# Mutating a nanobody against a bacterial NifU family protein

The target was a NifU family protein, possibly a single domain of it, from the bacterial candidate phyla. The binder was a 114-residue nanobody.

Target sequence: MATQAALDHALDELRPGFQADGFEIHVASIEAGDVVVVRIQHRPDACEECLIPDDMLTAMLETVMRRVAPEVAAVALEHETIDG

Starting nanobody: QVQLVESGGGLVQAGGSLRLSCAASGSDFDIIFAGWYRQAPGKQRELVAAILVSGPTYYADSVKGRFTLSRDNAKNTVYLQMNSLKPEDTAVYYCNVFYRGMYWGQGTQVTVSS

Modelled complex:
């Protein structure tokens, strides 16, 4: 399995777009069974209606992660609200 | 650099139809995600429809059954067929694609008169 840092760097292509809409994204952990946990942090001013539904976001992230680490079995999303 | 060219907007009477097109530059461009967003005056931008290369599609509740998103991979083009248009569909419609980054079109005006 690629390192957590390498998987997080795979998100660099997506990160600016999410940030522009008020979301921070990062790889939070790598769990048993090659499941990559991605955390989506919602800023107070986030464009909530801009965010694609979780099942589509999960599928997109799996495609992106597998470009770096083909062994990734799944992406799991964790949402949290953060203050500015 | 990726550029998106949106077309197909305009003025239409309620109940009418329009077909929006979004063509991505480059013949070897492999789109992972494509979506249509809209923004009405004084409102926040919202996702209307989206499609992933892996298959899943999404439609906002307000457009389900009326709008159909499709893609032509050979032309790197995404289409939004809008039927049974209502005045509340009036907005600037933006194409959004993900490839090696997120890219936005300049927007195309759709105006639905009663």
């Amino acid at each position: 399995m690629a390192t957590q840092a390498a998987l997080d760097h795979a998100l660099d292509e997506l990160r600016p777009g999410f940030q522009a809409d008020g979301f921070e994204i990062h790889v939070a952990s790598i769990e048993a069974g090659d499941v990559v946990v991605v955390r989506i942090q919602h800023r107070p001013d986030a464009c909530e209606e801009c965010l694609i539904p979780d099942d589509m976001l999960t599928a997109m992230l799996e495609t992106v992660m597998r470009r770096v680490a083909p062994e990734v079995a799944a992406v799991a999303l964790e949402h949290e609200t953060i203050d500015g | 650099q990726v550029q998106l060219v949106e077309s197909g907007g305009g003025l239409v009477q309620a109940g009418g139809s329009l077909r929006l097109s979004c063509a991505a530059s480059g013949s070897d461009f492999d789109i992972i995600f494509a979506g249509w967003y809209r923004q009405a005056p004084g409102k926040q931008r919202e996702l209307v429809a989206a499609i992933l290369v892996s298959g899943p599609t999404y439609y906002a509740d307000s457009v389900k059954g009326r709008f159909t998103l499709s893609r032509d991979n050979a032309k790197n083009t995404v289409y939004l067929q809008m039927n049974s248009l209502k005045p509340e569909d009036t907005a600037v419609y933006y194409c959004n694609v993900f490839y090696r980054g997120m890219y936005w079109g300049q927007g195309t005006q759709v105006t639905v008169s009663s």

The site combined helical residues, including the target's Glu13, Leu14, Phe18, Met56, Met60, Thr63, Val64 and Arg67, with a loop running from Asp45 to Pro53. Numbering is sequential along each chain and follows no antibody scheme.

All structures and binding changes here were predicted by computation, and none was observed experimentally. Each variant was built on and compared with the baseline, the best design up to that point.

## 1. S54G + R100V

The binder's Ser54, in CDR2, had no stable contact with the target, and Arg100, in CDR3, only grazed the target's Glu13. Replacing both was predicted to be neutral, so the baseline stood. Val100 packed against Glu13 and Gly54 stayed unengaged, while the binder's Leu52 lost the target's Met56. Neither original side chain seemed essential.

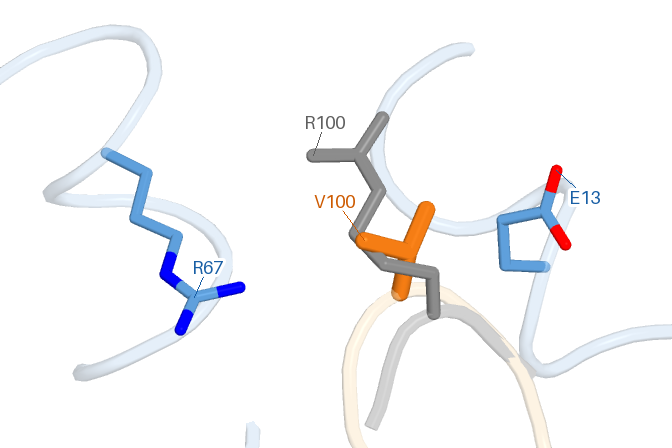
R100V beside the target's Glu13 and Arg67, with the old side chain gray, the new one orange and target residues blue. These views use one predicted model apiece and draw its polar contacts as dashes; the description keeps to bonds found in a majority of the models.

## 2. R100D

The binder's Arg100, at the edge of the target's Glu13, was changed alone. The variant ranked higher and became the baseline. Asp100 only brushed Glu13 and the target's Arg67, and the binder's Leu52 lost the target's Ala59. These contacts did not explain the gain, although a negative charge might suit the neighborhood of Arg67.

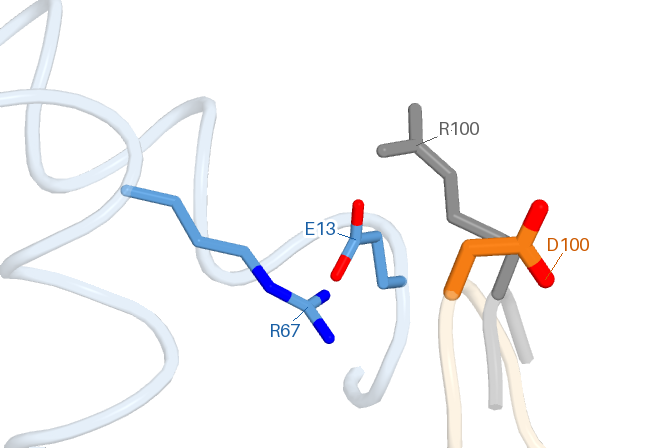
R100D with the target's Glu13 and Arg67.

## 3. Y58G + Y99W

The binder's Tyr58, in CDR2, lay against the target's Pro53 and Met56, while Tyr99, in CDR3, made a backbone hydrogen bond to the target's Arg67. Predicted binding was much weaker, and the pair was dropped. Trp99 kept the hydrogen bond, but Gly58 hardly reached Met56. The missing ring was the likelier cause, though the pairing left that open.

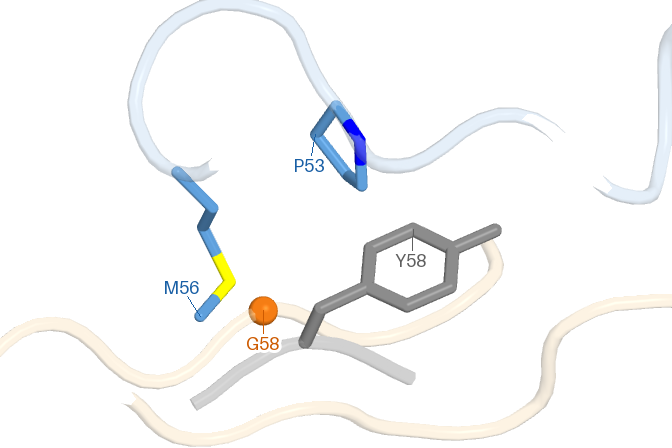
Y58G with the target's Pro53 and Met56.

## 4. Y58A

Here the only mutation swapped the binder's Tyr58 ring, resting on the target's Pro53 and Met56, for a methyl group. The result was a large predicted loss, and no reliable binding arrangement emerged. Tyr58 stayed. Rings pack well against proline, and alanine was probably too short to cover this patch.

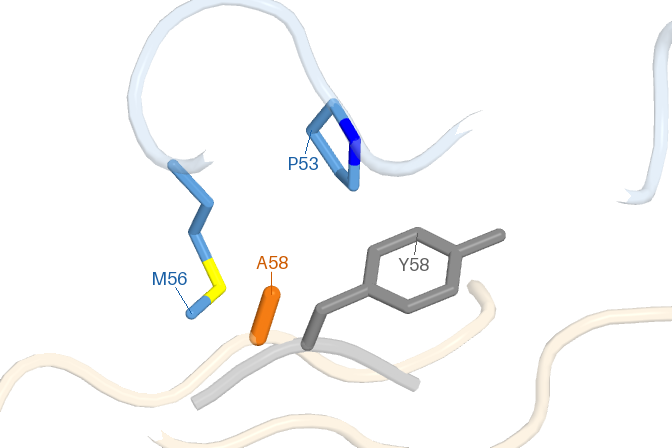
Y58A with the target's Pro53 and Met56.

## 5. M102L

Met102, in the binder's CDR3, packed against the target's Leu14. Leucine here was inferior by the score and was not kept. It still touched Leu14, but the binder's Phe98 lost the target's Met60. The shorter, branched side chain may have fitted less well and disturbed neighboring packing.

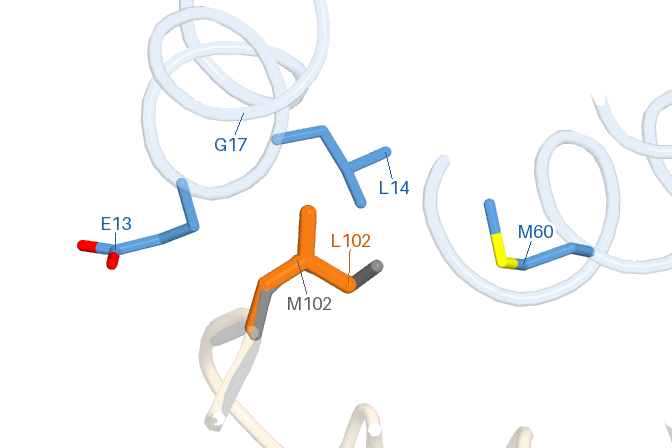
M102L among the target's Glu13, Leu14, Gly17 and Met60.

## 6. F33Y + F98Y

Each mutation added a hydroxyl to a binder ring. Phe33, in CDR1, sat on the target's Ile52 and Met60, and Phe98, in CDR3, on Glu13, Leu14, Met60 and Val64. The variant ranked lower and was set aside.

Tyr33 preserved its contacts. Tyr98 gained a hydrogen bond to the target's Arg67 but gave up Glu13 and Met60. That bond may not have repaid the lost packing, although neither mutation was isolated.

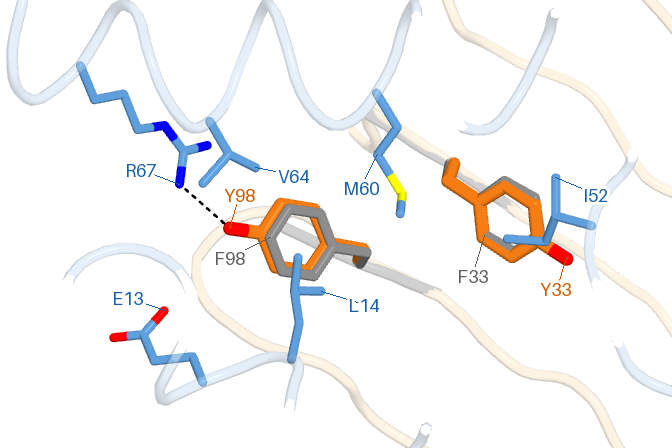
F98Y and F33Y with the target's Glu13, Leu14, Ile52, Met60, Val64 and Arg67.

## 7. Y58F + F98W

The binder's Tyr58, on the target's Pro53 and Met56, lost its hydroxyl. Phe98, against the target's Glu13, Leu14, Met60 and Val64, received a larger ring. The pair was predicted to be strongly deleterious and was discarded. The complex could not be modelled with confidence. Tryptophan may have crowded a snug site, but a role for the missing hydroxyl could not be excluded.

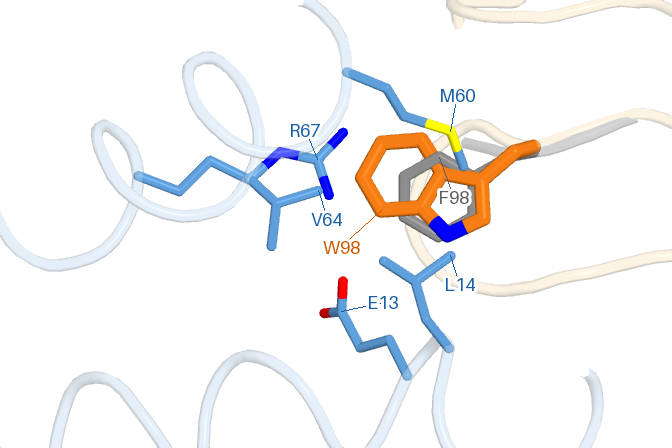
F98W, overlaid on the earlier design's pose, with the target's Leu14, Met60 and Val64.

## 8. F33R + D100S

The binder's Phe33 covered the target's Ile52 and Met60, whereas Asp100 only skimmed Glu13 and Arg67. This variant ranked far lower, leaving the baseline unchanged, and its placement on the target was uncertain. Putting a charge against nonpolar side chains was a plausible cause, and losing Asp100 may have added to it.

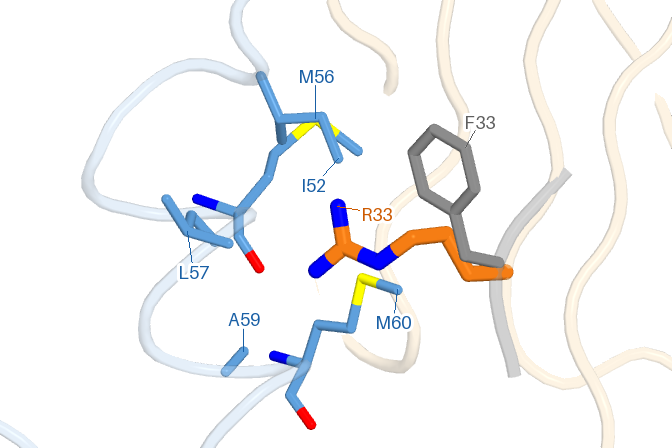
F33R, overlaid on the earlier design's pose, near the target's Ile52, Met56 and Met60.

## 9. P56L + M102F

Pro56, in the binder's CDR2, made only glancing contact with the target's Met56, and the binder's Met102 rested on Leu14. The predicted gain was large, and both mutations entered the baseline.

The binder's Leu56 packed against the target's Asp55 and Met56. Phe102 kept Leu14 and also reached the target's Phe18, Ile52 and Met60. Burying more nonpolar surface probably helped, though the credit could not be divided between the mutations.

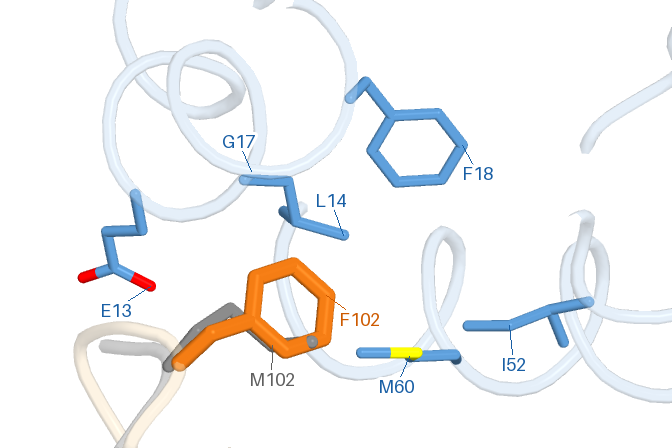
M102F among the target's Leu14, Phe18, Ile52 and Met60.

## 10. L52F

The binder's Leu52, in CDR2, was in contact with the target's Met56. With phenylalanine there, predicted binding was far weaker, and leucine was retained. No dependable pose was found. Both residues are hydrophobic, so the ring's size or shape was the likely problem.

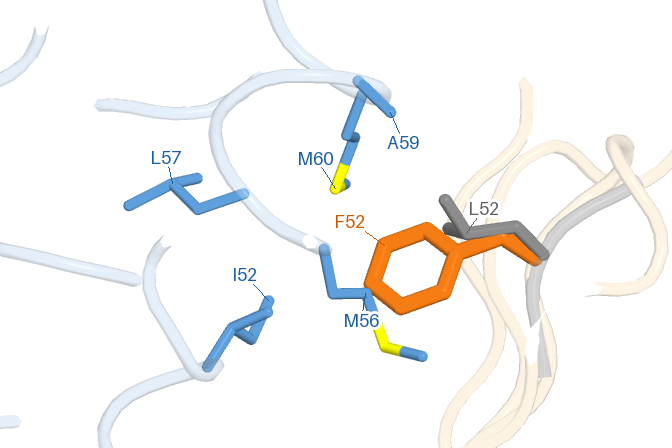
L52F, overlaid on the earlier design's pose, near the target's Ile52, Met56, Ala59 and Met60.

## 11. A50H

Ala50, in the binder's CDR2, also sat against the target's Met56. Histidine was far inferior by the score and was rejected. The model could not settle on a bound arrangement. If even a methyl group reached the target here, there was probably little room for a polar ring.

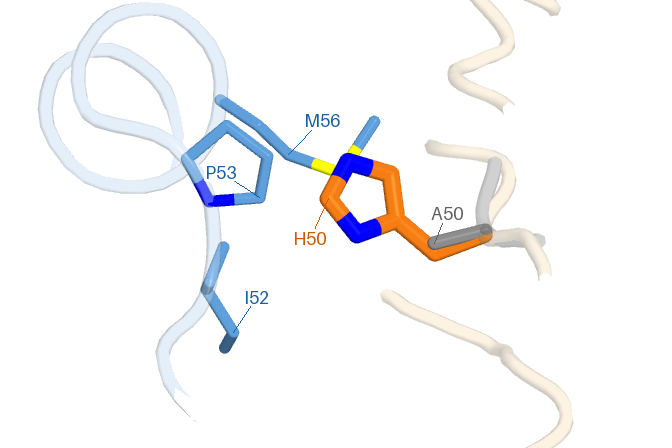
A50H, overlaid on the earlier design's pose, with the target's Ile52, Pro53 and Met56.

## 12. I32V + F33L

Two CDR1 side chains were made smaller: Ile32, on the target's Thr63, and Phe33, by now on Ile52, Met56 and Met60. The combination was predicted to be deleterious and was not adopted.

Val32 touched Met60 and Thr63, while Leu33 kept only Ile52 and Met60. The binder's Phe102 traded the target's Ile52 and Met60 for Gly17. In the framework, Tyr37 gained a hydrogen bond to the target's Cys50 backbone and Leu47 reached Ile52. These additions apparently did not offset looser central packing.

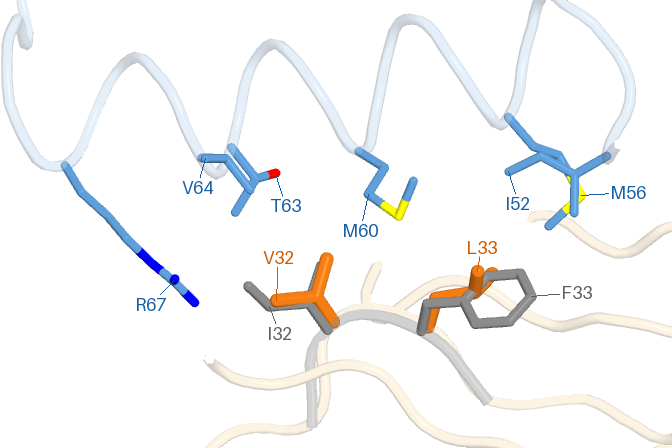
F33L and I32V with the target's Ile52, Met56, Met60 and Thr63.

## 13. I51R

Ile51, in the binder's CDR2, scarcely met the target's Met56. Arginine left the ranking essentially unchanged, and the baseline was kept. Arg51 was just as marginal to Met56, suggesting that this side chain lay mostly outside the interface.

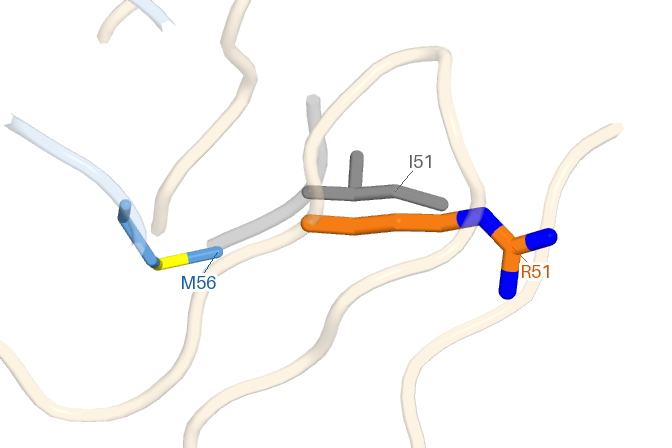
I51R with the target's Met56.

## 14. F33Y + V53D

The binder's Phe33 packed against the target's Ile52, Met56 and Met60, while Val53, in CDR2, had no lasting contact. The variant was superior by the score and became the baseline.

Tyr33 held Ile52 and Met60, Asp53 made no stable contact, and the binder's Leu47 picked up the target's Cys50. The contacts offered no clear explanation. Since F33Y had also appeared in lower-ranking variant 6, its effect could not be assumed to be favorable.

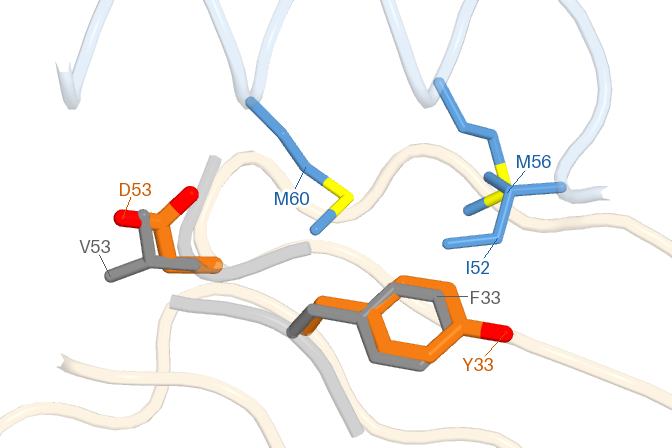
F33Y and V53D with the target's Ile52, Met56 and Met60.

## 15. Y33D

The binder's Tyr33, on the target's Ile52 and Met60, was replaced by a short acidic residue. A large predicted loss followed, so tyrosine stayed. Asp33 only grazed Met60. The binder's Ile32, Glu46 and Leu56 also lost their packing on the target's Thr63, Glu49 and Asp55, respectively. A large, mostly nonpolar residue here seemed to support the wider interface.

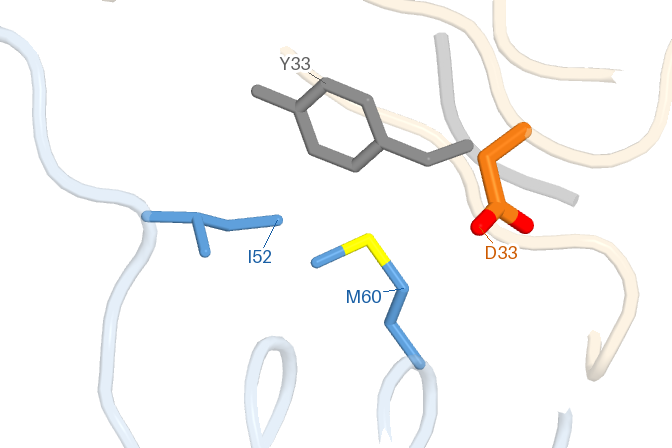
Y33D with the target's Ile52 and Met60.

## 16. Y33F + Y58H

The binder's Tyr33 lay on the target's Ile52 and Met60, and Tyr58 on Pro53. Changing both rings was predicted to be neutral, and the baseline stood. Phe33 kept the same partners, His58 touched Pro53 and Met56, and the binder's Leu47 lost the target's Cys50. Unless opposing effects cancelled, the hydroxyl at position 33 mattered little, hinting that Asp53 contributed to the gain in variant 14.

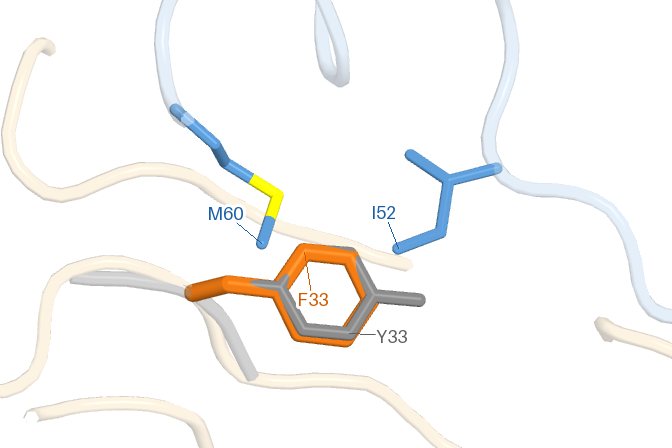
Y33F with the target's Ile52 and Met60.

## 17. I32L + Y58H

The binder's Ile32 contacted the target's Met60 and Thr63, while Tyr58 rested on Pro53. This variant ranked about level with the baseline and did not replace it. Both new residues kept those contacts, and the binder's Leu47 also reached Pro53. Histidine again seemed an adequate ring at position 58, and leucine a workable match for isoleucine.

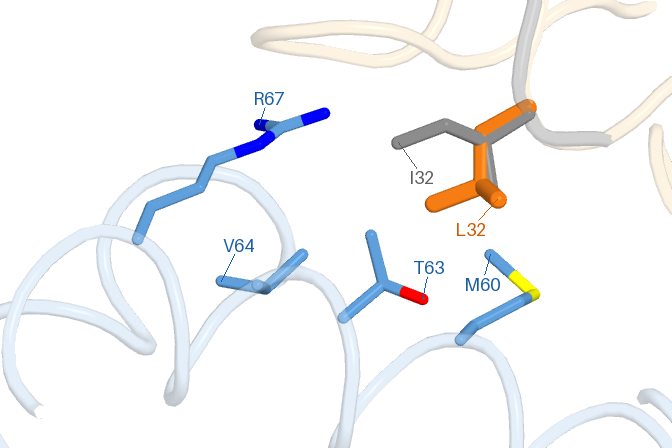
I32L with the target's Met60, Thr63, Val64 and Arg67.

## 18. D100E + F102L

The binder's Asp100 lightly touched the target's Glu13 and Arg67, and Phe102 spanned Leu14, Phe18, Ile52 and Met60. Predicted binding was much weaker, and neither mutation was kept. Glu100 remained peripheral, but Leu102 held only Leu14, and the binder's Leu52 lost Met60. Removing the ring was the likelier cause, consistent with leucine's showing in variant 5, though Glu100 may have contributed.

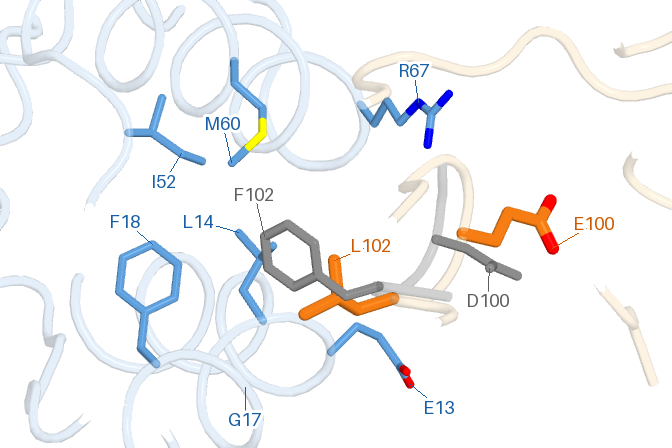
F102L and D100E with the target's Glu13, Leu14, Phe18, Ile52, Met60 and Arg67.

## The final design

Variant 14 was the best overall, carrying F33Y + V53D + P56L + R100D + M102F. It ranked far higher than the starting nanobody, and its interface was predicted with confidence.

Final sequence: QVQLVESGGGLVQAGGSLRLSCAASGSDFDIIYAGWYRQAPGKQRELVAAILDSGLTYYADSVKGRFTLSRDNAKNTVYLQMNSLKPEDTAVYYCNVFYDGFYWGQGTQVTVSS

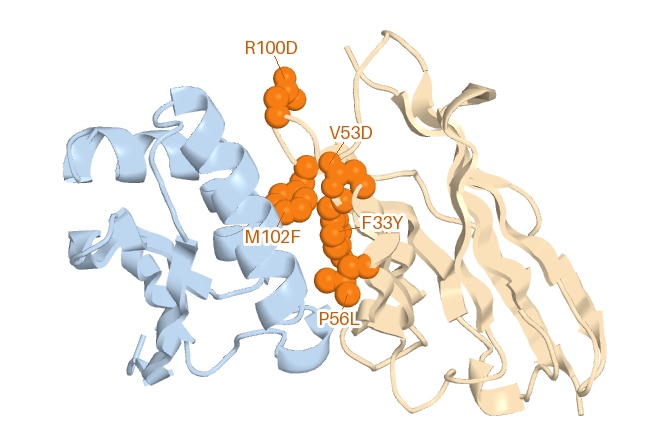
The final complex, with the target pale blue, the binder pale orange and side chains that differ from the start as orange spheres.

## What the predictions favor at this site

The predictions favored well-fitted aromatic rings on the target's nonpolar surface. On the binder, that meant phenylalanine or tyrosine at 33 against Ile52 and Met60, phenylalanine at 98 against Leu14, Met60 and Val64, and phenylalanine at 102 reaching Leu14, Phe18, Ile52 and Met60. Tyrosine or histidine at 58 covered the target's Pro53.

Around the target's Met56, the favored binder residues were a small alanine at 50 and leucines at 52 and 56, the last tested only alongside Phe102. Isoleucine or leucine suited position 32. Aspartate was favored at 100, and perhaps at 53, without clear support from contacts. Framework residues 37 and 44–47 met the target's loop but were never varied.

The predictions argued against charge at binder position 33, tiny residues at 58, leucine at 102 and rings at 50 or 52. Leucine at 33 and tyrosine or tryptophan at 98 were also suspect, though only from paired mutations. Across the variants, close packing appeared to matter more than an added hydrogen bond.